Side-chain replacements in a nanobody designed against ribosomal protein uS10

The target was small ribosomal subunit protein uS10 from jawed vertebrates: MAFKDSGKTPVEPEVAIHRIRITLTSRNVKSLEKVCADLIRGAKEKNLKVKGPVRMPTKTLRITTRKTPCGEGSKTWDRFQMRIHKRLIDLHSPSEIVKQITSISIEPGVEVEVTIADA

The starting nanobody, numbered sequentially along its chain, was: QVQLVESGGGSVQPGESLRLSCQASGRRIRMGIMAWYRQAPGKQRELVARINLNGEPEYGDSAWGRFTISRDNTRNTVYLQMTSLNVEDTAVYYCNGNIDRGDSPLHFRIYWGRGTQVTVSS

Predicted structure:
């Protein structure tokens, strides 16, 4: 006698879905775009709702050093400027899936930070 | 500041073994998915091994059957046991992973270590 597979089973613990923001920064714009593309592709393969990448204003860093390696000669200083490019990607996902996606879609020189994007 | 520091590299002869260690340092950190990569001169960086939070490993083609990744979460350390080393294993080995920062499990960054040299020569 087969009983009651028509009744509702106990609800298993649900995996929490968060609004997650991935912040990507790099000095190399090509690497940044590649990682962004890989992250979005990975998210779509996991059937995640994804927004972005959103391009943020480029930060310029200024670095002052001595003009000579040994520091002799006139007391002059060099200024160097470098550009830091930034992109944002927003997801609705469990945190474990985001950890998986970001662990695969990596490149040296691209900094990846993941935070909750709630108001 | 969070840092990944590799150690255990060195020079060995073919057929010998080495154990690499990678320690994550910092306040209130927890290792997420951790990995070992390597880069030989003139080649691109390649995956050697990856290990998830549950201790489940994944290996790249170069590690097949010879290398074992493991983790010790109490010491915030990941290991790569390398056996049957050959000359083609000569490379800089890099630790990589996502590290949770602060009290929030959804606030993590991806870190790279500075690398440790492994040289296999007769």
């Amino acid at each position: 006698m087969a009983f009651k597979d028509s009744g509702k089973t106990p609800v298993e613990p649900e995996v929490a879905i968060h609004r997650i923001r991935i912040t990507l920064t790099s000095r190399n714009v090509k690497s940044l775009e590649k990682v962004c593309a890989d992250l979005i592709r990975g998210a779509k393969e996991k059937n995640l709702k994804v927004k972005g990448p959103v391009r943020m204003p480029t930060k310029t860093l200024r670095i002052t050093t001595r003009k000579t390696p040994c520091g002799e000669g006139s007391k002059t200083w060099d200024r160097f400027q470098m550009r830091i490019h930034k992109r944002l990607i927003d997801l609705h996902s469990p945190s474990e899936i985001v950890k998986q996606i970001t662990s695969i879609s990596i490149e040296p020189g691209v900094e990846v930070e993941v935070t909750i994007a709630d108001a | 500041q969070v840092q990944l520091v590799e150690s255990g590299g060195g020079s060995v002869q073919p057929g010998e073994s080495l154990r690499l260690s990678c320690q994550a340092s910092g306040r209130r950190i927890r290792m997420g998915i951790m990995a070992w990569y390597r880069q030989a001169p003139g080649k691109q960086r390649e995956l050697v091994a990856r290990i998830n939070l549950n201790g489940e490993p994944e290996y790249g083609d170069s590690a097949w059957g010879r290398f074992t990744i493991s983790r010790d979460n109490t010491r915030n350390t990941v290991y790569l046991q390398m056996t049957s080393l050959n000359v083609e294993d000569t490379a800089v080995y890099y630790c990589n992973g996502n590290i949770d920062r602060g009290d929030s499990p959804l606030h993590f960054r991806i870190y790279w270590g500075r690398g440790t040299q492994v040289t296999v020569s007769s």

Every structure and binding effect described here was predicted by computation, not measured.

The first mutant, Arg50→Lys/Asn98→Arg/Asp100→Ala/Ile110→Val, was predicted to be very damaging compared with the starting design, which served as the reference. In the binder's CDR3 loop, Asn98 had rested against target Lys99, and Asp100 had formed a salt bridge with it. Removing the acid while adding an arginine may have made this region repel the lysine, but the mutant could not be placed reliably on the target, leaving the cause uncertain.

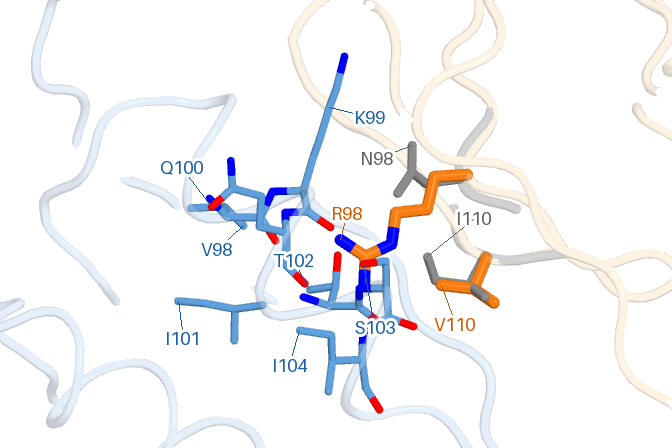
Asn98→Arg/Ile110→Val laid onto the reference pose near target Lys99 and Thr102, with old side chains gray, new ones orange and target residues blue. These views use one predicted model apiece and draw its polar contacts as dashes; the text follows the consensus of the predictions, so the two can differ.

The calculation strongly disfavored Ile33→Leu/Arg50→Pro/Pro105→Met/Ile110→Phe. Ile33 in CDR1 had lain against target Lys99, Gln100 and Ser103, while Ile110 in CDR3 had met target Val112. No dependable complex emerged. The bulkier phenylalanine may have fitted poorly, or proline may have distorted the start of CDR2.

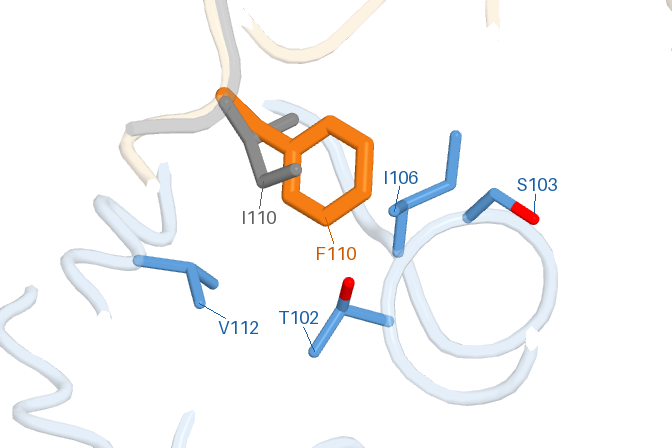
Ile110→Phe laid onto the reference pose beside target Thr102, Ile106 and Val112.

Arg50→Gln/Phe108→Val was predicted to be very harmful. Phe108 in CDR3 had nestled against target Val98, Lys99 and Val114 and shared a backbone hydrogen bond with Val114, whereas binder Arg50 had only grazed the target. The new contacts were uncertain, but losing the large aromatic ring seemed the likelier cause.

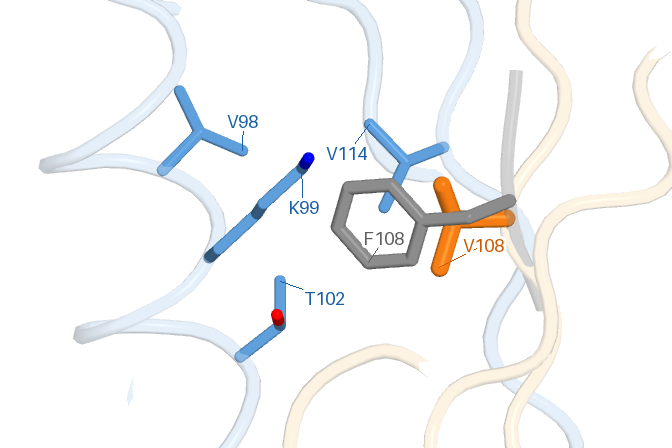
Phe108→Val among target Val98, Lys99, Thr102 and Val114.

For Ile33→Arg/Asp100→Asn, the predicted effect was severely damaging. The pair put a positive charge where binder Ile33 had touched target Lys99, and also neutralized that lysine's salt-bridge partner. Repulsion was a plausible explanation, although no trustworthy structure was available to confirm it.

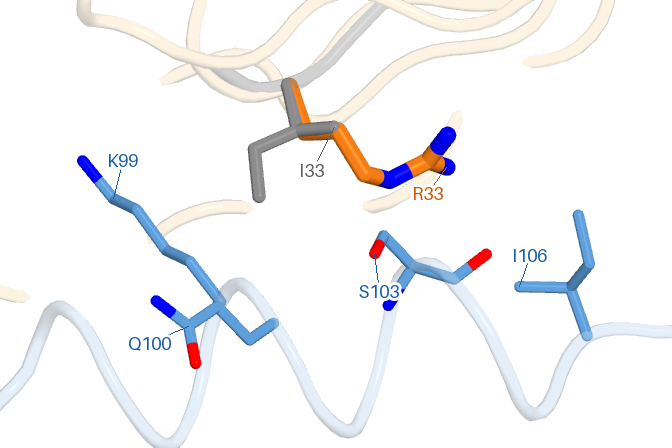
Ile33→Arg laid onto the reference pose near target Lys99, Gln100 and Ser103.

Asn98→Gln/His107→Thr, both in CDR3, was predicted to be advantageous and became the reference. Where asparagine had simply leaned on target Lys99, the longer glutamine also made hydrogen bonds to its backbone and to target Thr102. Binder Ile110 gained contact with target Thr102 and Ile106. In exchange, binder Thr107 gave up the histidine's hydrogen bond to target Glu113, and the binder lost its Asp100 salt bridge and its packing against target His18 and Val98. Better anchoring on the target helix may have outweighed these losses, though neither replacement was tested alone.

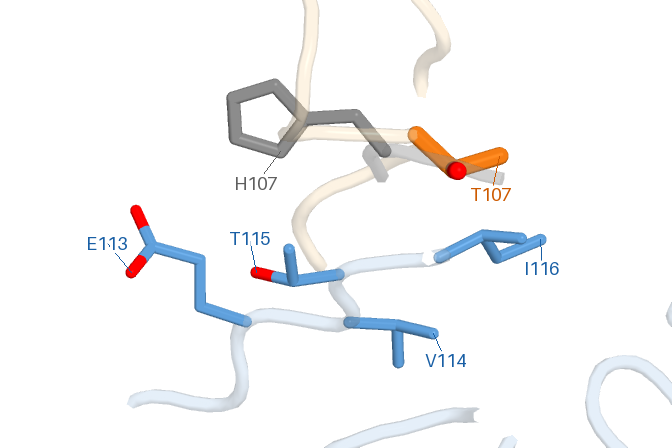
His107→Thr beside target Glu113, Val114 and Thr115.

Against this new reference, Ile33→Val/Ile110→Val was disfavored. Each replacement removed one carbon. Binder Val33 still touched target Ser103 but no longer Lys99 or Gln100, and binder Val110 held on to target Val112 but lost Thr102 and Ile106. The shorter side chains apparently filled the space along the helix less well.

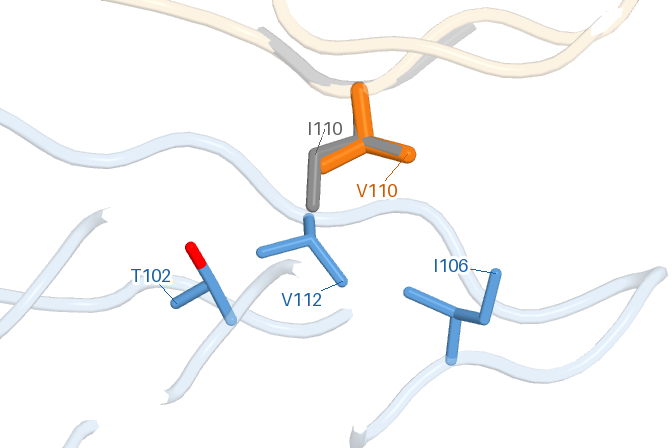
Ile110→Val with target Thr102, Ile106 and Val112.

Leu53→Asp/Glu58→Thr/Gln98→Asn/Leu106→Tyr was predicted to be highly damaging. In CDR2, Asp53 brought a negative charge close to target Glu96, which leucine had only brushed, while position 58 stayed clear of the target. Returning to asparagine at binder position 98 erased the glutamine's hydrogen bonds. Binder Tyr106 gained packing against target Ile116, but this seemingly could not offset the repulsion and lost bonds.

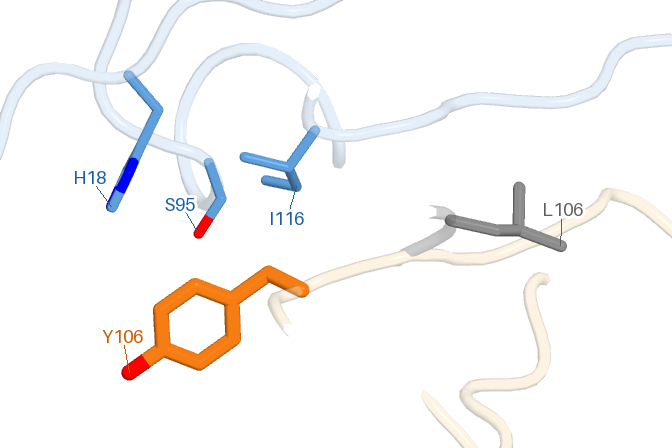
Leu106→Tyr near target His18, Ser95 and Ile116, with the old binder laid onto the new pose.

Leu106→Arg/Phe108→Pro was heavily disfavored by the calculation, which found no convincing placement for it. Proline lacks both an aromatic ring and a backbone amide hydrogen, so it could have disrupted the packing and the backbone pairing between binder Phe108 and target Val114.

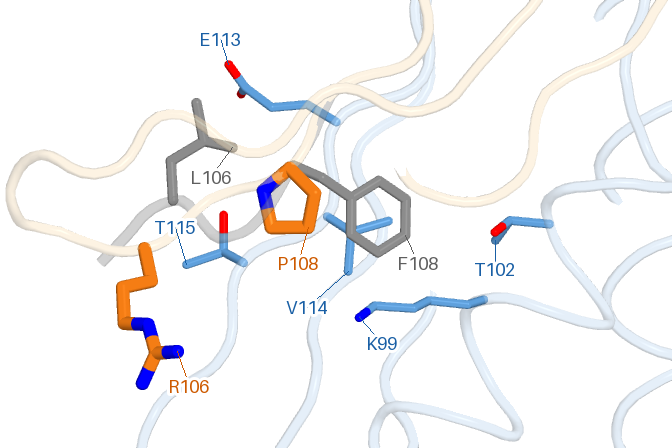
Leu106→Arg/Phe108→Pro laid onto the reference pose near target Lys99, Val114 and Thr115.

The mutant Arg50→Asn/Leu106→Arg/Thr107→Glu/Phe108→Leu was predicted to be very harmful. In the reference, binder Arg50 lay against target Ser103 and Ile104, and binder Phe108 against target Lys99 and Val114. The mutant's arrangement was unresolved. Leucine may have been a poor substitute for the flat ring, and the new glutamate may have been repelled by target Glu113.

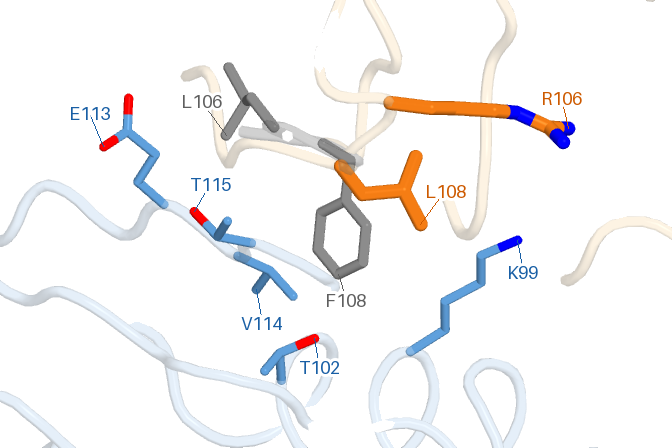
Leu106→Arg/Phe108→Leu laid onto the reference pose near target Lys99, Glu113 and Val114.

Leu106→Arg/Ile110→Met was predicted to be tolerated, with no clear gain, so the reference stood. Unlike the loosely placed leucine, binder Arg106 made a hydrogen bond to target His18, a salt bridge with Asp118 and a backbone hydrogen bond with Ile116. Binder Met110 kept target Thr102 and Val112 but lost Ile106, so gains and losses may have cancelled. The result also suggested that Arg106 had not been the main problem in the two preceding mutants.

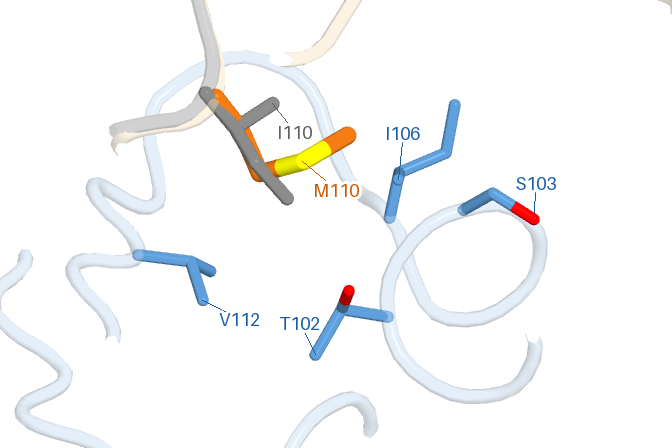
Ile110→Met beside target Thr102, Ile106 and Val112.

The calculation strongly disfavored Arg109→Leu/Ile110→Val. Leu109 in CDR3 still touched target Glu113 but could not form the arginine's salt bridge with it, and binder Val110 again fell short of target Thr102. Leaving the glutamate without its charged partner probably added to the cost of the thinner packing.

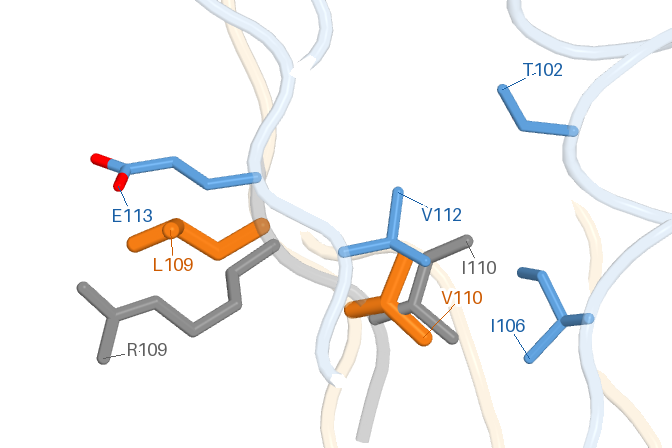
Arg109→Leu/Ile110→Val with target Thr102, Val112 and Glu113.

Thr107→Pro/Phe108→Ile was predicted to be severely damaging. Binder Thr107 had only skimmed the target, but it adjoined the backbone pairing between binder Phe108 and target Val114. Proline may have bent this stretch, and branched isoleucine may not have filled the ring's place. The modelled complex was too uncertain to tell.

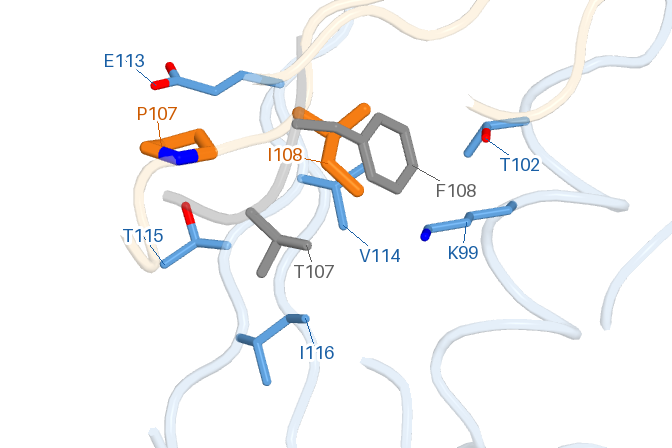
Thr107→Pro/Phe108→Ile near target Lys99, Val114 and Thr115.

With Asn96→Trp/Ile110→Lys, the predicted effect was very harmful. Asn96, at the base of CDR3, had made only glancing contact with target Ile106, and there may have been no room for tryptophan. Lysine put a charge where binder Ile110 had met the nonpolar target residues Ile106 and Val112. Either could explain why no reliable complex was found.

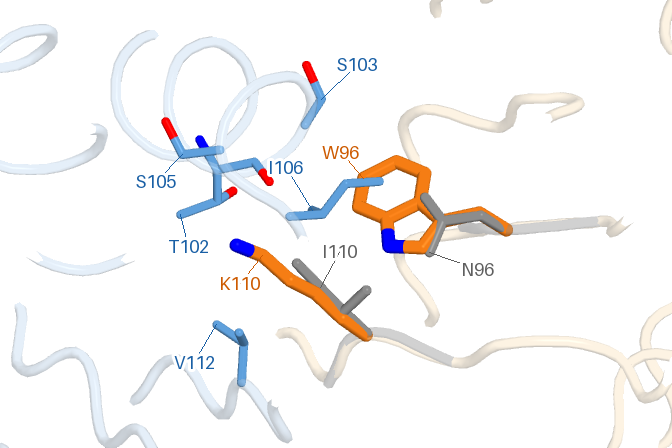
Asn96→Trp/Ile110→Lys laid onto the reference pose near target Thr102, Ile106 and Val112.

Leu53→Met/Pro105→Phe/Thr107→Asp/Phe108→Trp was strongly disfavored. It enlarged binder Pro105, which had rested on target Thr115, and binder Phe108, which had fitted against target Lys99 and Val114. It also added an acid near target Glu113. Crowding and repulsion were both possible, but the new contacts could not be established.

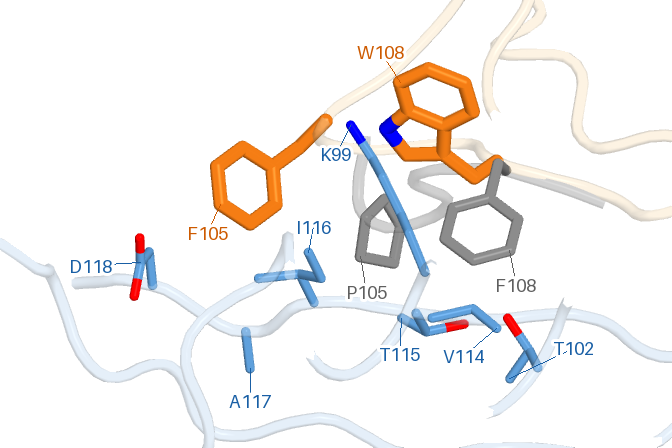
Pro105→Phe/Phe108→Trp laid onto the reference pose near target Lys99, Val114 and Thr115.

Leu53→Glu/Leu106→Asn was predicted to be helpful and was carried forward as the reference. Both leucines had been marginal to the interface. Binder Glu53 sat near target Glu96, as aspartate had earlier, but also formed a salt bridge with target Lys99, presumably thanks to its longer reach. Binder Asn106 touched target Ile116 and Ala119 and made a backbone hydrogen bond with Ile116, while binder Thr107 gained a hydrogen bond to target Thr115. Some packing against target Gln100, Ile104 and Ile106 was lost. The benefit could have come from the salt bridge, the extended strand pairing or both.

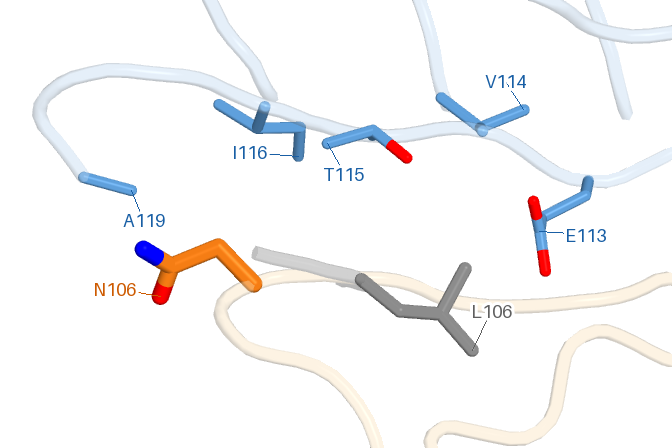
Leu106→Asn beside target Thr115, Ile116 and Ala119.

Arg50→Leu/Thr107→Lys was predicted to be harmless but no better, and was not kept. Binder position 50 remained at the fringe of the interface. Binder Lys107 lay against target Glu113 without forming a salt bridge, and the threonine's hydrogen bond to target Thr115 disappeared. The binder's framework Tyr37 may have compensated, gaining a hydrogen bond to the backbone of target Ser103 and contact with target Ile106.

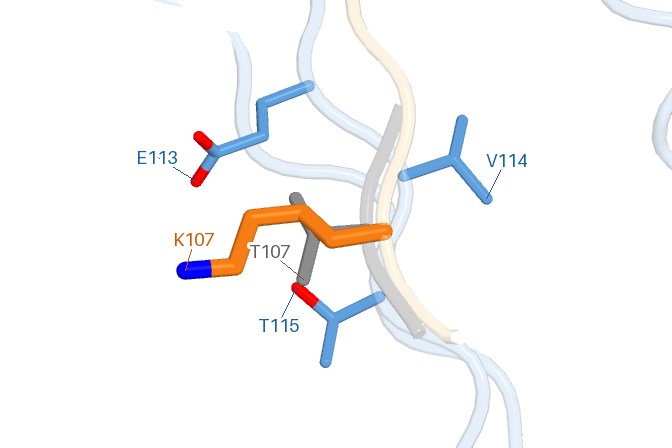
Thr107→Lys with target Glu113, Val114 and Thr115.

The calculation favored Ile29→Ser/Met31→Leu/Asn54→Asp/Asp100→Thr, which became the reference. These positions, spread over all three CDRs, had no lasting contact with the target before or after, so their own contacts did not explain the result. Elsewhere, binder Tyr37 gained packing against target Ile106 and binder Ile110 against target Thr102, while binder Asn106 lost its packing against target Ile116. An indirect effect on loop shape was possible.

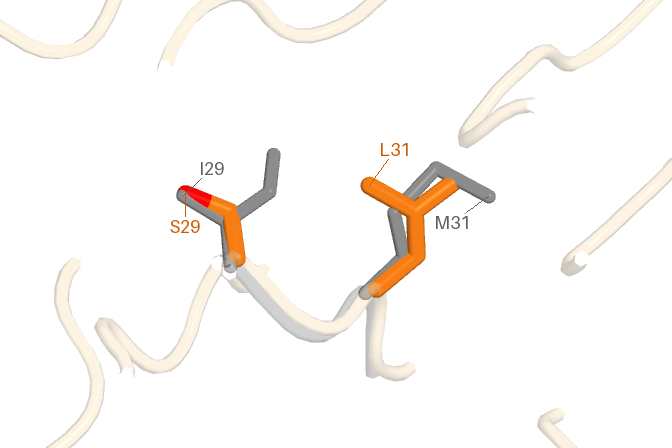
Ile29→Ser/Met31→Leu, with no target residue close enough to be drawn.

That mutant was the best design overall and was strongly favored over the start by the calculation. It carried Ile29→Ser/Met31→Leu/Leu53→Glu/Asn54→Asp/Asn98→Gln/Asp100→Thr/Leu106→Asn/His107→Thr, and its interface was predicted with confidence.

Its sequence was: QVQLVESGGGSVQPGESLRLSCQASGRRSRLGIMAWYRQAPGKQRELVARINEDGEPEYGDSAWGRFTISRDNTRNTVYLQMTSLNVEDTAVYYCNGQITRGDSPNTFRIYWGRGTQVTVSS

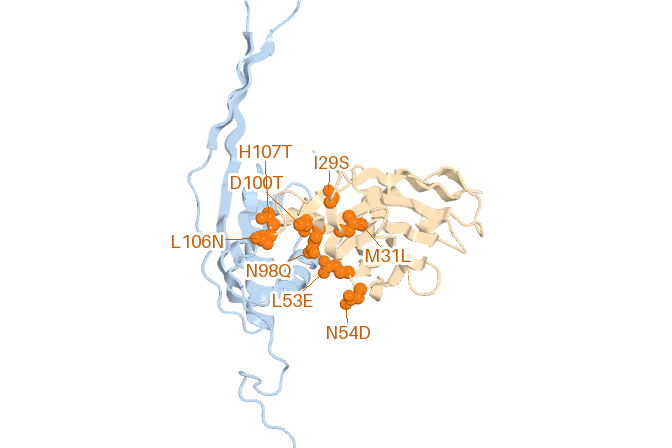
The whole final complex, with the target pale blue, the binder pale orange and side chains that differ from the start as orange spheres.

Taken together, the predictions favored a CDR3 that ran alongside the target's strand, pairing the backbones of binder residues 106, 108 and 110 with target Ile116, Val114 and Val112, respectively. Phenylalanine was preferred at binder position 108: every mutant that replaced it was strongly disfavored, though each carried other replacements too. Position 110 suited isoleucine, a nonpolar side chain large enough to reach target Thr102 and Ile106, with methionine tolerated in one combination. Binder Arg109 supplied a positive partner for target Glu113, while binder positions 106 and 107 each accepted more than one polar side chain.

On the target helix, the favored designs used binder Gln98 for hydrogen bonds to target Lys99 and Thr102, binder Glu53 for a salt bridge with that lysine, and binder Ile33 for packing. The binder's framework residues Tyr37, Arg45 and Trp112 covered the target loop at Ile106 and Pro108. With the caution that replacements always came in groups, the predictions argued against proline in the paired stretch of CDR3, smaller or charged side chains at binder positions 33 and 110, extra positive charge beside target Lys99, and an acid near target Glu96 that lacked a compensating salt bridge.